An antibody Fv against ribonuclease P protein component 2

The starting design is an antibody Fv modelled against a mostly β-strand surface of ribonuclease P protein component 2 from Candidatus Micrarchaeota. All structures and binding effects described here are computed, and none is measured. Residues are numbered sequentially along each chain, with the antibody's marked heavy or light.

Target sequence: MIPTMREKRRYIHFKLECNRRLSETEAKDELYNAILSFLGELGFSKANPRLVEFNDNSGILMCCNPEVQRVKAALALVDKIKGENGCIRVLKVSGMIGKLQ

Starting design: VH: QVKLVQSGAEVKKPGASVKVSCKASGYTFTDYFIAWVRQAPGQGLEWIGEIDPADGETNYAQKFQGRATMTADTSTSTVYMELSSLRSEDTAVYYCARAIPVGSIMSVWGQGTTVTVSS VL: DIQMTQSPSSLSASVGDRVTITCQASQDIDNALNWYQQKPGKAPKLLIYYAEERQSGVPSRFSGSGSGTDYTFTISSLQPEDIATYYCQQGDDSPWTFGGGTKVEIK

Predicted complex (target, then binder):
């Protein structure tokens, strides 16, 4: 097996649109719960989401490439953040190195 | 505490090669790209290329294609950039930077490595 | 390659002045525009990413705005420690090109 079979990752720039400023821990909980709720435990494991940057309700979420559309869908379905009206806006998604998105 | 520590200054003759190292610490090495950017004396910033440490894939600016080679060693969390066939105009400070792939956001920079190419 | 035209190339202002630097991209870069500060003898430091997002720890006097091809970086009240060269850099399409820089001095 040649090591180049490694799963590629995608990076999603997002913004939390809501009335409050969340901590990184709070944001991680909201994002992971949204993804877990939509994809289920198996889908969550396949997507392997990780919050890699977060500040001032804006951040970058990493996930496995095959699952990126399902993760985006999970984020798009959010209508409550910390129990209050809000949404998660996806601003940009990376391509793989040397390729267009 | 995220940091990038680069190897020391180099003095080279035209035609030689130089290899600069960039050791990363304080974060998951394979989660981010490493970019290389240079700055000639009194000049602006020039992007050379980038490497994904997770799989070793690279992307070079056309100007450096064929002369620049980037590699990553995940066991030591170190990236190397080698520039061959040096000329006097390659005299510059060479920076490595941790880059977020979406938006090519270079959030953390090494201290820089001065490379001087002279007869 | 996306060309980044940054202006002015240098400026001189008094402490407390509002300073404005612009970058124009040769094509729409969809807000993928970063701003860096480089003090003499030091590595660049990220201040603003994605046109308007302030990096953690960056003072609120630094801000960014713009869309499409036209972007603006503002220092609302210039401080002595803000003497530096400022660079824009686009992150929309490789190669990730920089503007030519703006040297800011205190008069």
């Amino acid at each position: 097996m040649i090591p180049t079979m490694r799963e590629k990752r995608r990076y999603i720039h997002f913004k939390l649109e809501c009335n409050r400023r969340l901590s990184e821990t709070e944001a991680k909980d909201e994002l992971y719960n949204a993804i877990l709720s939509f994809l289920g435990e198996l889908g969550f494991s396949k997507a392997n989401p990780r919050l890699v940057e977060f500040n001032d309700n804006s951040g970058i979420l990493m996930c496995c490439n095959p699952e990126v559309q399902r993760v985006k869908a999970a984020l798009a379905l959010v209508d409550k953040i910390k129990g209050e009206n809000g949404c998660i806006r996806v601003l940009k998604v990376s391509g793989m190195i040397g390729k267009l998105q | 505490q995220v940091k990038l520590v680069q190897s020391g200054a180099e003095v080279k003759k035209p035609g030689a090669s130089v290899k600069v190292s960039c050791k990363a610490s304080g974060y998951t090495f394979t989660d981010y790209f490493i970019a290389w950017v240079r700055q000639a004396p009194g000049q602006g910033l020039e992007w050379i290329g980038e490497i994904d440490p997770a799989d070793g894939e690279t992307n070079y600016a056309q100007k450096f294609q064929g002369r620049a080679t980037m590699t990553a060693d995940t066991s030591t969390s170190t990236v190397y950039m080698e520039l061959s066939s040096l000329r006097s105009e390659d005299t510059a400070v060479y920076y490595c930077a941790r880059a977020i792939p979406v938006g090519s956001i270079m959030s953390v920079w090494g201290q820089g490595t001065t490379v001087t190419v002279s007869s | 390659d996306i060309q980044m035209t940054q202006s002015p190339s240098s400026l001189s202002a008094s402490v407390g002045d509002r300073v404005t630097i612009t970058c124009q991209a040769s094509q729409d870069i969809d807000n993928a525009l970063n701003w860096y500060q480089q003090k003499p003898g030091k590595a660049p430091k990220l201040l603003i990413y994605y046109a308007e997002e302030r990096q953690s720890g960056v003072p609120s006097r630094f801000s960014g705005s713009g869309s499409g091809t036209d972007y603006t970086f503002t220092i609302s009240s210039l401080q002595p420690e803000d003497i530096a060269t400022y660079y824009c850099q686009q992150g929309d399409d490789s190669p990730w090109t920089f503007g030519g820089g703006t040297k800011v001095e205190i008069k």

Heavy CDR-H3 lies across the target's strands, touching Y11, E53, I60 and K92 to S94. CDR-H1 meets target R9, Y11, R50, V52 and M62, while two CDR-H2 aspartates pair with target K8 and R9. The light chain reaches target H13, N55, L91 and K92. Each round makes a mutation in the incumbent, the best design so far, and compares the two.

Round 1. Heavy Y32E replaces a CDR-H1 tyrosine that hydrogen-bonds to the backbone of target V52. Computed binding goes down sharply, and the variant has no reliable placement on the target. A negative charge is probably a poor match for a spot beside the nonpolar V52 and acidic E53 of the target.

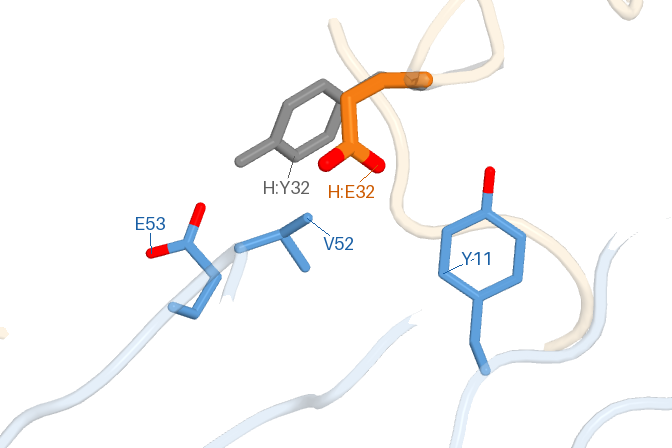
Heavy Y32E is laid onto the earlier pose near target Y11, V52 and E53, with the old side chain gray, the new one orange and target residues blue. Only one of the repeated predictions is pictured each time, with dashes for its possible hydrogen bonds; some don't hold up in repeat predictions, and the text doesn't count them.

Round 2. Heavy I100Y changes a CDR-H3 isoleucine that rests against target E53 and I60. The mutation is predicted to be severely damaging, leaving the arrangement of the complex uncertain. A long, rigid ring may not fit where the compact isoleucine meets the strands.

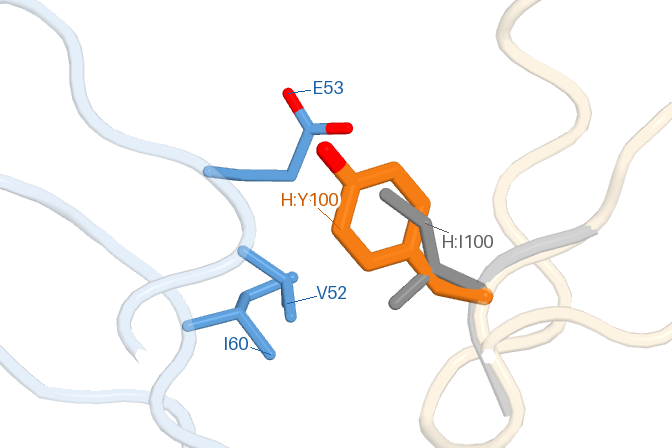
Heavy I100Y is overlaid on the earlier pose beside target V52, E53 and I60.

Round 3. Heavy P101V alters the next residue in the loop, a proline lying against target Y11. Predicted affinity decreases steeply, and no trustworthy binding mode emerges. Valine is similar in size and also nonpolar, so the missing ingredient may be the proline ring, which restricts the backbone and could hold CDR-H3 in shape.

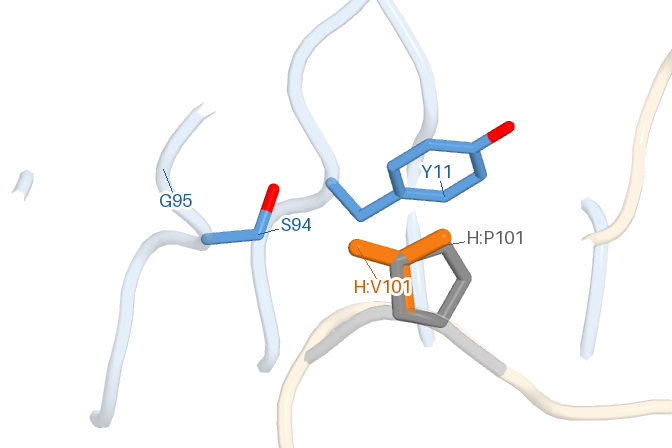
Heavy P101V is shown on the earlier pose with target Y11, S94 and G95.

Round 4. Heavy E57R reverses the charge of a CDR-H2 glutamate that only grazes target K8. The modelled interaction gets much weaker, and the Fv cannot be placed with confidence. Although the old contact is marginal, electrostatic forces act at a distance, and an arginine here is plausibly repelled by the target's basic stretch around K8.

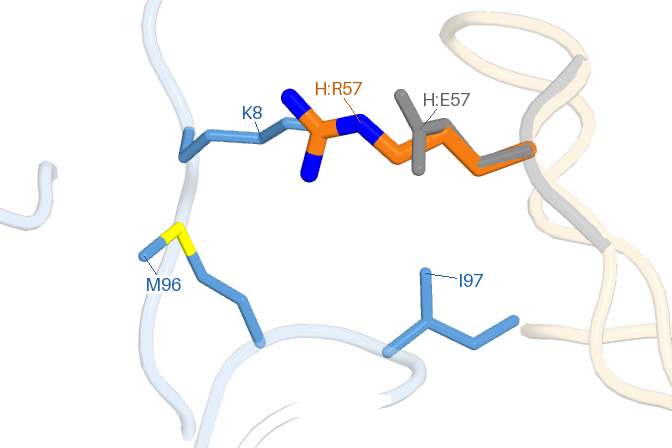
Heavy E57R is superimposed on the earlier pose near target K8, M96 and I97.

Round 5. Heavy F33W enlarges a CDR-H1 aromatic residue that has no consistent contact with the target. The change is predicted to be tolerated, with no clear gain, so the incumbent stays. Tryptophan finds no lasting partner either, which may explain the indifference. Elsewhere, a salt bridge appears between light E53 and target K15.

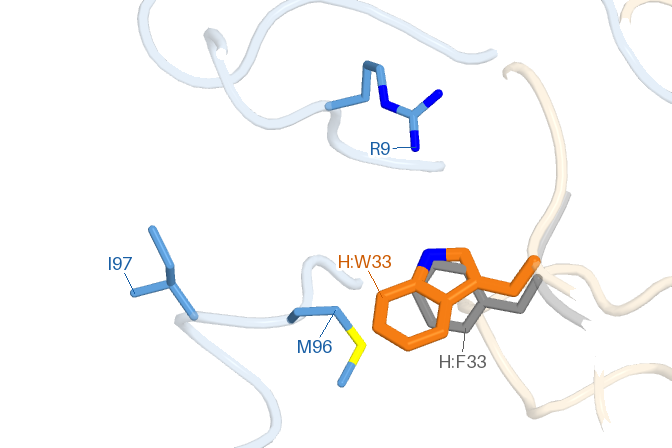
Heavy F33W is shown with target R9, M96 and I97.

Round 6. Heavy D55K puts a lysine in place of the CDR-H2 aspartate that forms a salt bridge with target K8. This is computed to be highly unfavorable, and the pose becomes uncertain. As in round 4, the likely cause is a positive charge facing a positive part of the target.

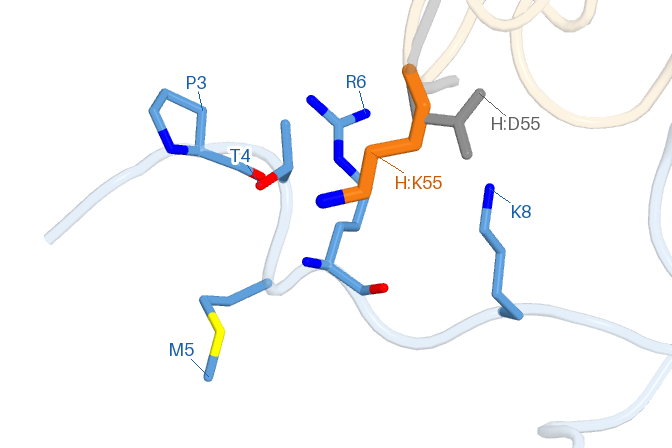
Heavy D55K is laid onto the earlier pose beside target P3, T4, M5, R6 and K8.

Round 7. Heavy Y32I returns to the tyrosine that hydrogen-bonds to the backbone of target V52. Predicted affinity increases, and the variant becomes the incumbent. The isoleucine only brushes V52, but contacts shift around it. Heavy D31 moves from target M62 to V52, and light E53 gains a salt bridge with target K15 and packing against L91. Heavy I100 loses its contact with target E53, and light R54 its backbone hydrogen bond to target N55. No single contact explains the gain, though a smaller nonpolar side chain may let the loop settle more comfortably.

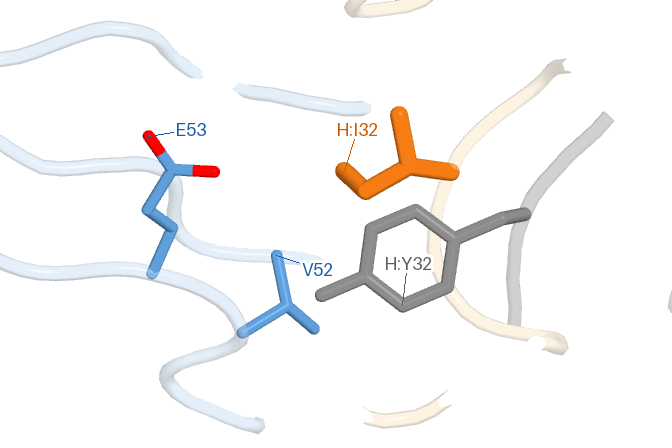
Heavy Y32I is shown beside target V52 and E53.

Round 8. Heavy R98Y, made in the new incumbent, replaces the arginine at the base of CDR-H3 that pairs with target E53. Computed binding falls a long way, with no dependable model of the complex. Tyrosine can donate a hydrogen bond but carries no positive charge, so it probably cannot stand in as the glutamate's partner.

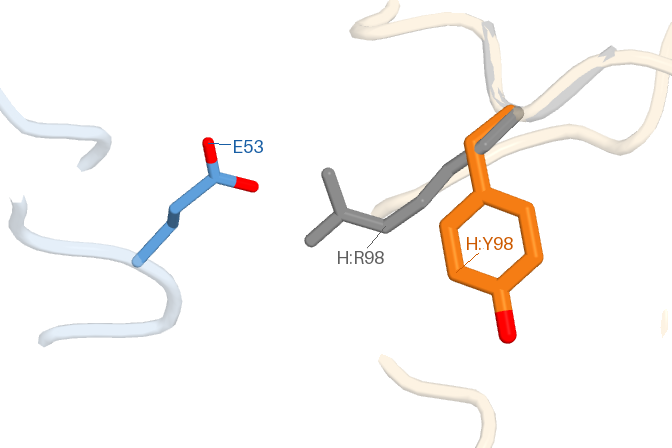
Heavy R98Y is overlaid on the earlier pose with target E53.

Round 9. Heavy P101A puts a small side chain where the proline contacts target Y11. It is predicted to be very damaging, and where the Fv sits is left in doubt. Alanine is unlikely to crowd anything, so this result and that of valine both point toward a need for proline's shape or stiffness.

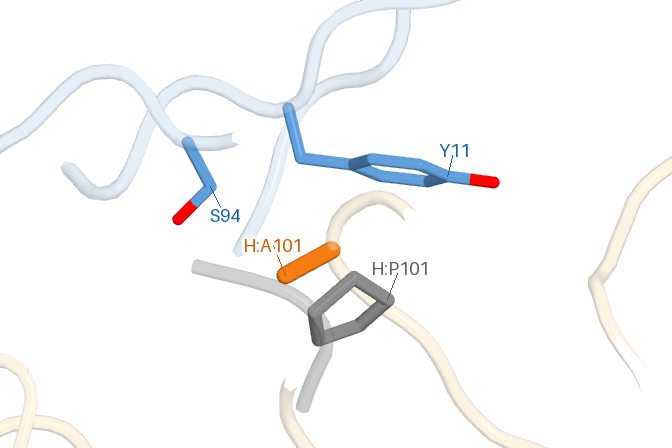
Heavy P101A is shown with target Y11 and S94.

Round 10. Heavy T28F swaps a CDR-H1 threonine that scarcely reaches target R50 for a phenylalanine. Predicted affinity is essentially unchanged, and the mutation is not kept. The ring does lie against R50, heavy D31 regains target M62, and heavy F33 and E50 pick up target I97. However, heavy D31 lets go of target V52 and light E53 of target L91. The gains and losses may simply cancel.

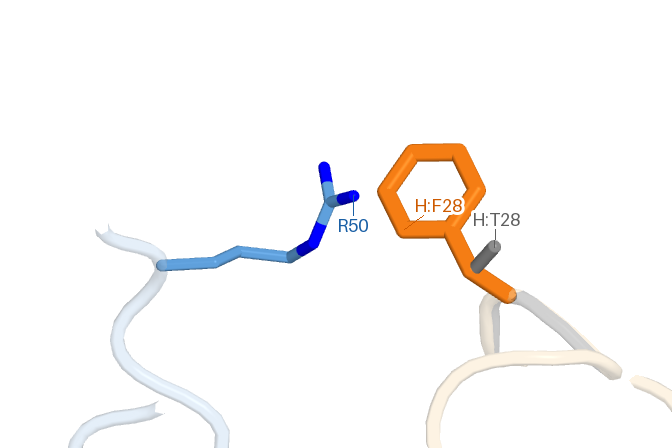
Heavy T28F is shown near target R50, with the old binder laid onto the new pose.

Round 11. Heavy V102I adds one carbon to a CDR-H3 valine that sits against target Y11, K92, V93 and S94. The modelled interaction gets much stronger, and this design takes over as the incumbent, carrying heavy Y32I + V102I. Isoleucine keeps all of those partners and also reaches target H13 and I60, probably filling space that valine leaves open while keeping the same β-branched shape. Heavy D31 gains a backbone hydrogen bond to target R9 and returns from V52 to M62, while heavy I100 now touches target V52. Light Y49 and Y50 give up packing against target H13 and L91, respectively.

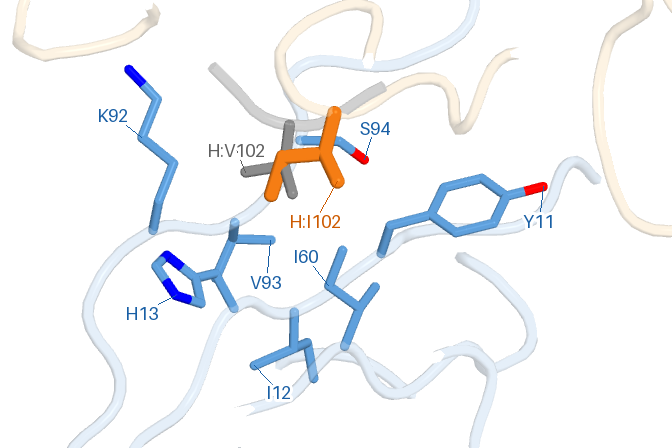
Heavy V102I is shown among target Y11, I12, H13, I60, K92, V93 and S94.

Round 12. Heavy N59S shortens a CDR-H2 residue with no regular target partner. Computed binding stays about level, and the incumbent is retained. Serine makes no persistent contact either. Light Y49 gains a contact with target I60, while heavy D52, D55 and E57 all lose their salt bridges to target K8. Those bridges may therefore be worth little individually, and the damage in rounds 4 and 6 may owe more to the added positive charge.

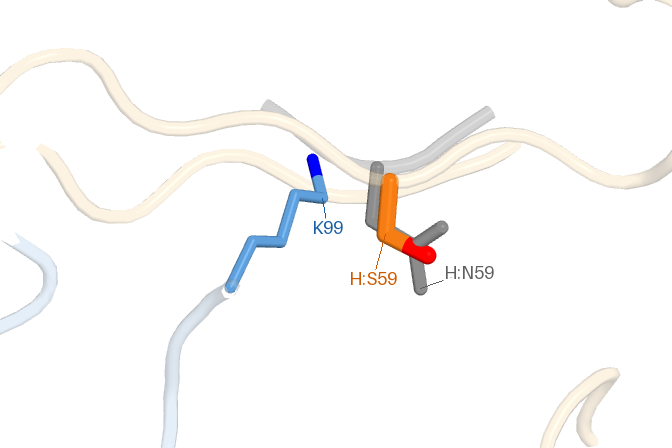
Heavy N59S is shown with target K99.

Round 13. Heavy P101A again replaces the proline against target Y11, this time with heavy I102 next door. It is computed to be strongly unfavorable. The alanine still touches Y11, as heavy I100 now does too, while heavy I32 loses its packing against target V52. These modest shifts hardly account for so large a drop, which fits the idea that proline supports the loop's conformation.

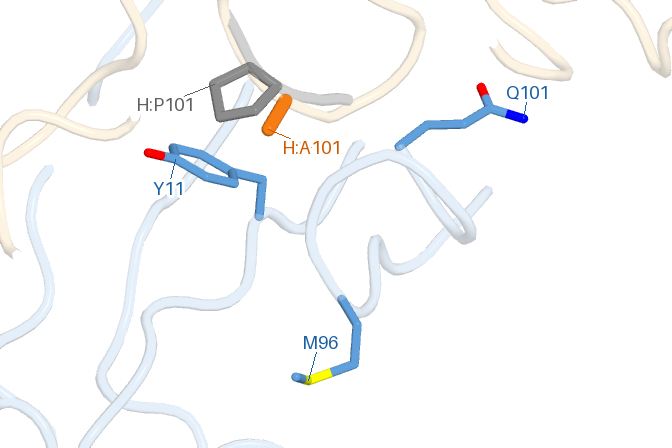
Heavy P101A is shown with target Y11, M96 and Q101.

Round 14. Heavy R98M exchanges the arginine paired with target E53 for a long, uncharged side chain. Predicted affinity decreases greatly, and the complex has no convincing pose. Methionine keeps much of arginine's length and flexibility, so, together with round 8, this suggests that the charged end is what counts.

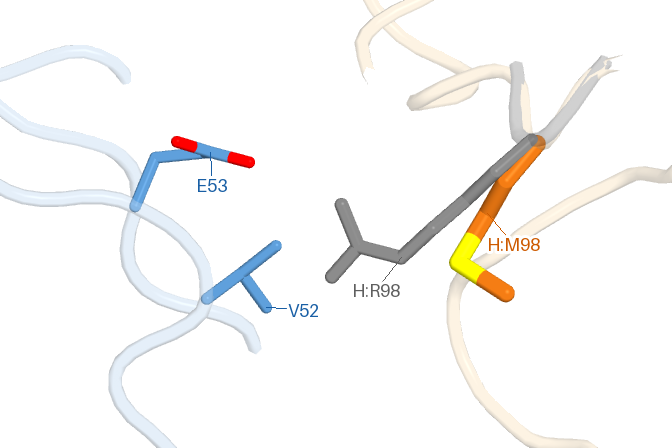
Heavy R98M is superimposed on the earlier pose near target V52 and E53.

Round 15. Heavy I32F puts an aromatic ring in place of the isoleucine, which in the incumbent packs against target V52. Computed binding goes down, and the isoleucine stays. Phenylalanine still contacts V52, but heavy D31 loses its backbone hydrogen bond to target R9, heavy R98 loses its salt bridge to target E53, and heavy I100 shifts from target V52 to Y11. The ring's bulk seems to disturb its neighbors, which would also fit isoleucine's advantage over tyrosine.

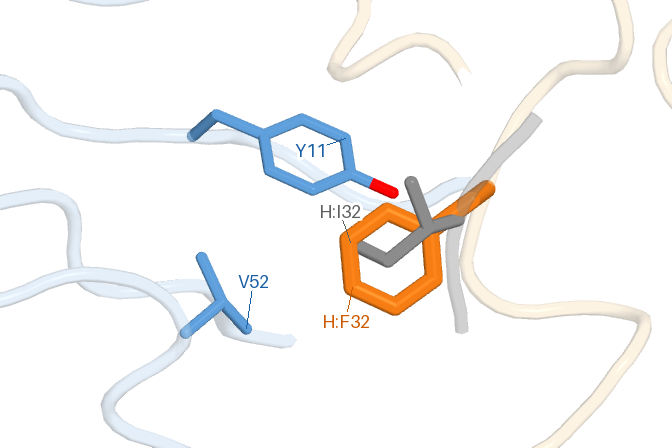
Heavy I32F is shown beside target Y11 and V52.

The best design overall is the one from round 11, heavy Y32I + V102I. It has a confidently modelled interface and is predicted to bind much more strongly than the start.

Final design: VH: QVKLVQSGAEVKKPGASVKVSCKASGYTFTDIFIAWVRQAPGQGLEWIGEIDPADGETNYAQKFQGRATMTADTSTSTVYMELSSLRSEDTAVYYCARAIPIGSIMSVWGQGTTVTVSS VL: DIQMTQSPSSLSASVGDRVTITCQASQDIDNALNWYQQKPGKAPKLLIYYAEERQSGVPSRFSGSGSGTDYTFTISSLQPEDIATYYCQQGDDSPWTFGGGTKVEIK

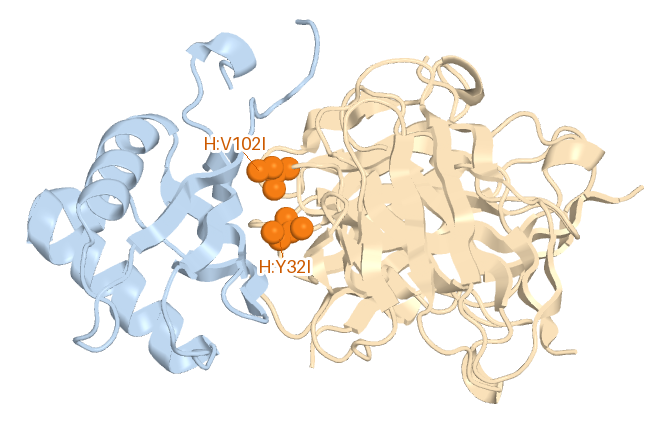
The whole final complex is shown with the target pale blue, the binder pale orange and the side chains that differ from the start as orange spheres.

Against this target, the predictions favor closely fitted nonpolar side chains on the strands. Isoleucine at heavy 102 spans target Y11, H13, I60 and K92 to S94. Proline is preferred at heavy 101 against target Y11, and isoleucine at heavy 100 and 32 beside target V52. They also favor arginine at heavy 98 opposite target E53, and keeping the acidic heavy D55 and E57 near target K8. Heavy D31, heavy D52 and the light-chain contacts with target H13, N55, S58 and K92 complete the interface, though none of these antibody residues is tested by mutation.

The changes to avoid, by the same predictions, are aromatic rings at heavy 32 or 100, a negative charge at heavy 32, positive charges at heavy 55 or 57, and the loss of heavy P101 or R98. The substitutions tried at heavy 28, 33 and 59, on the margins of the interface, make little computed difference.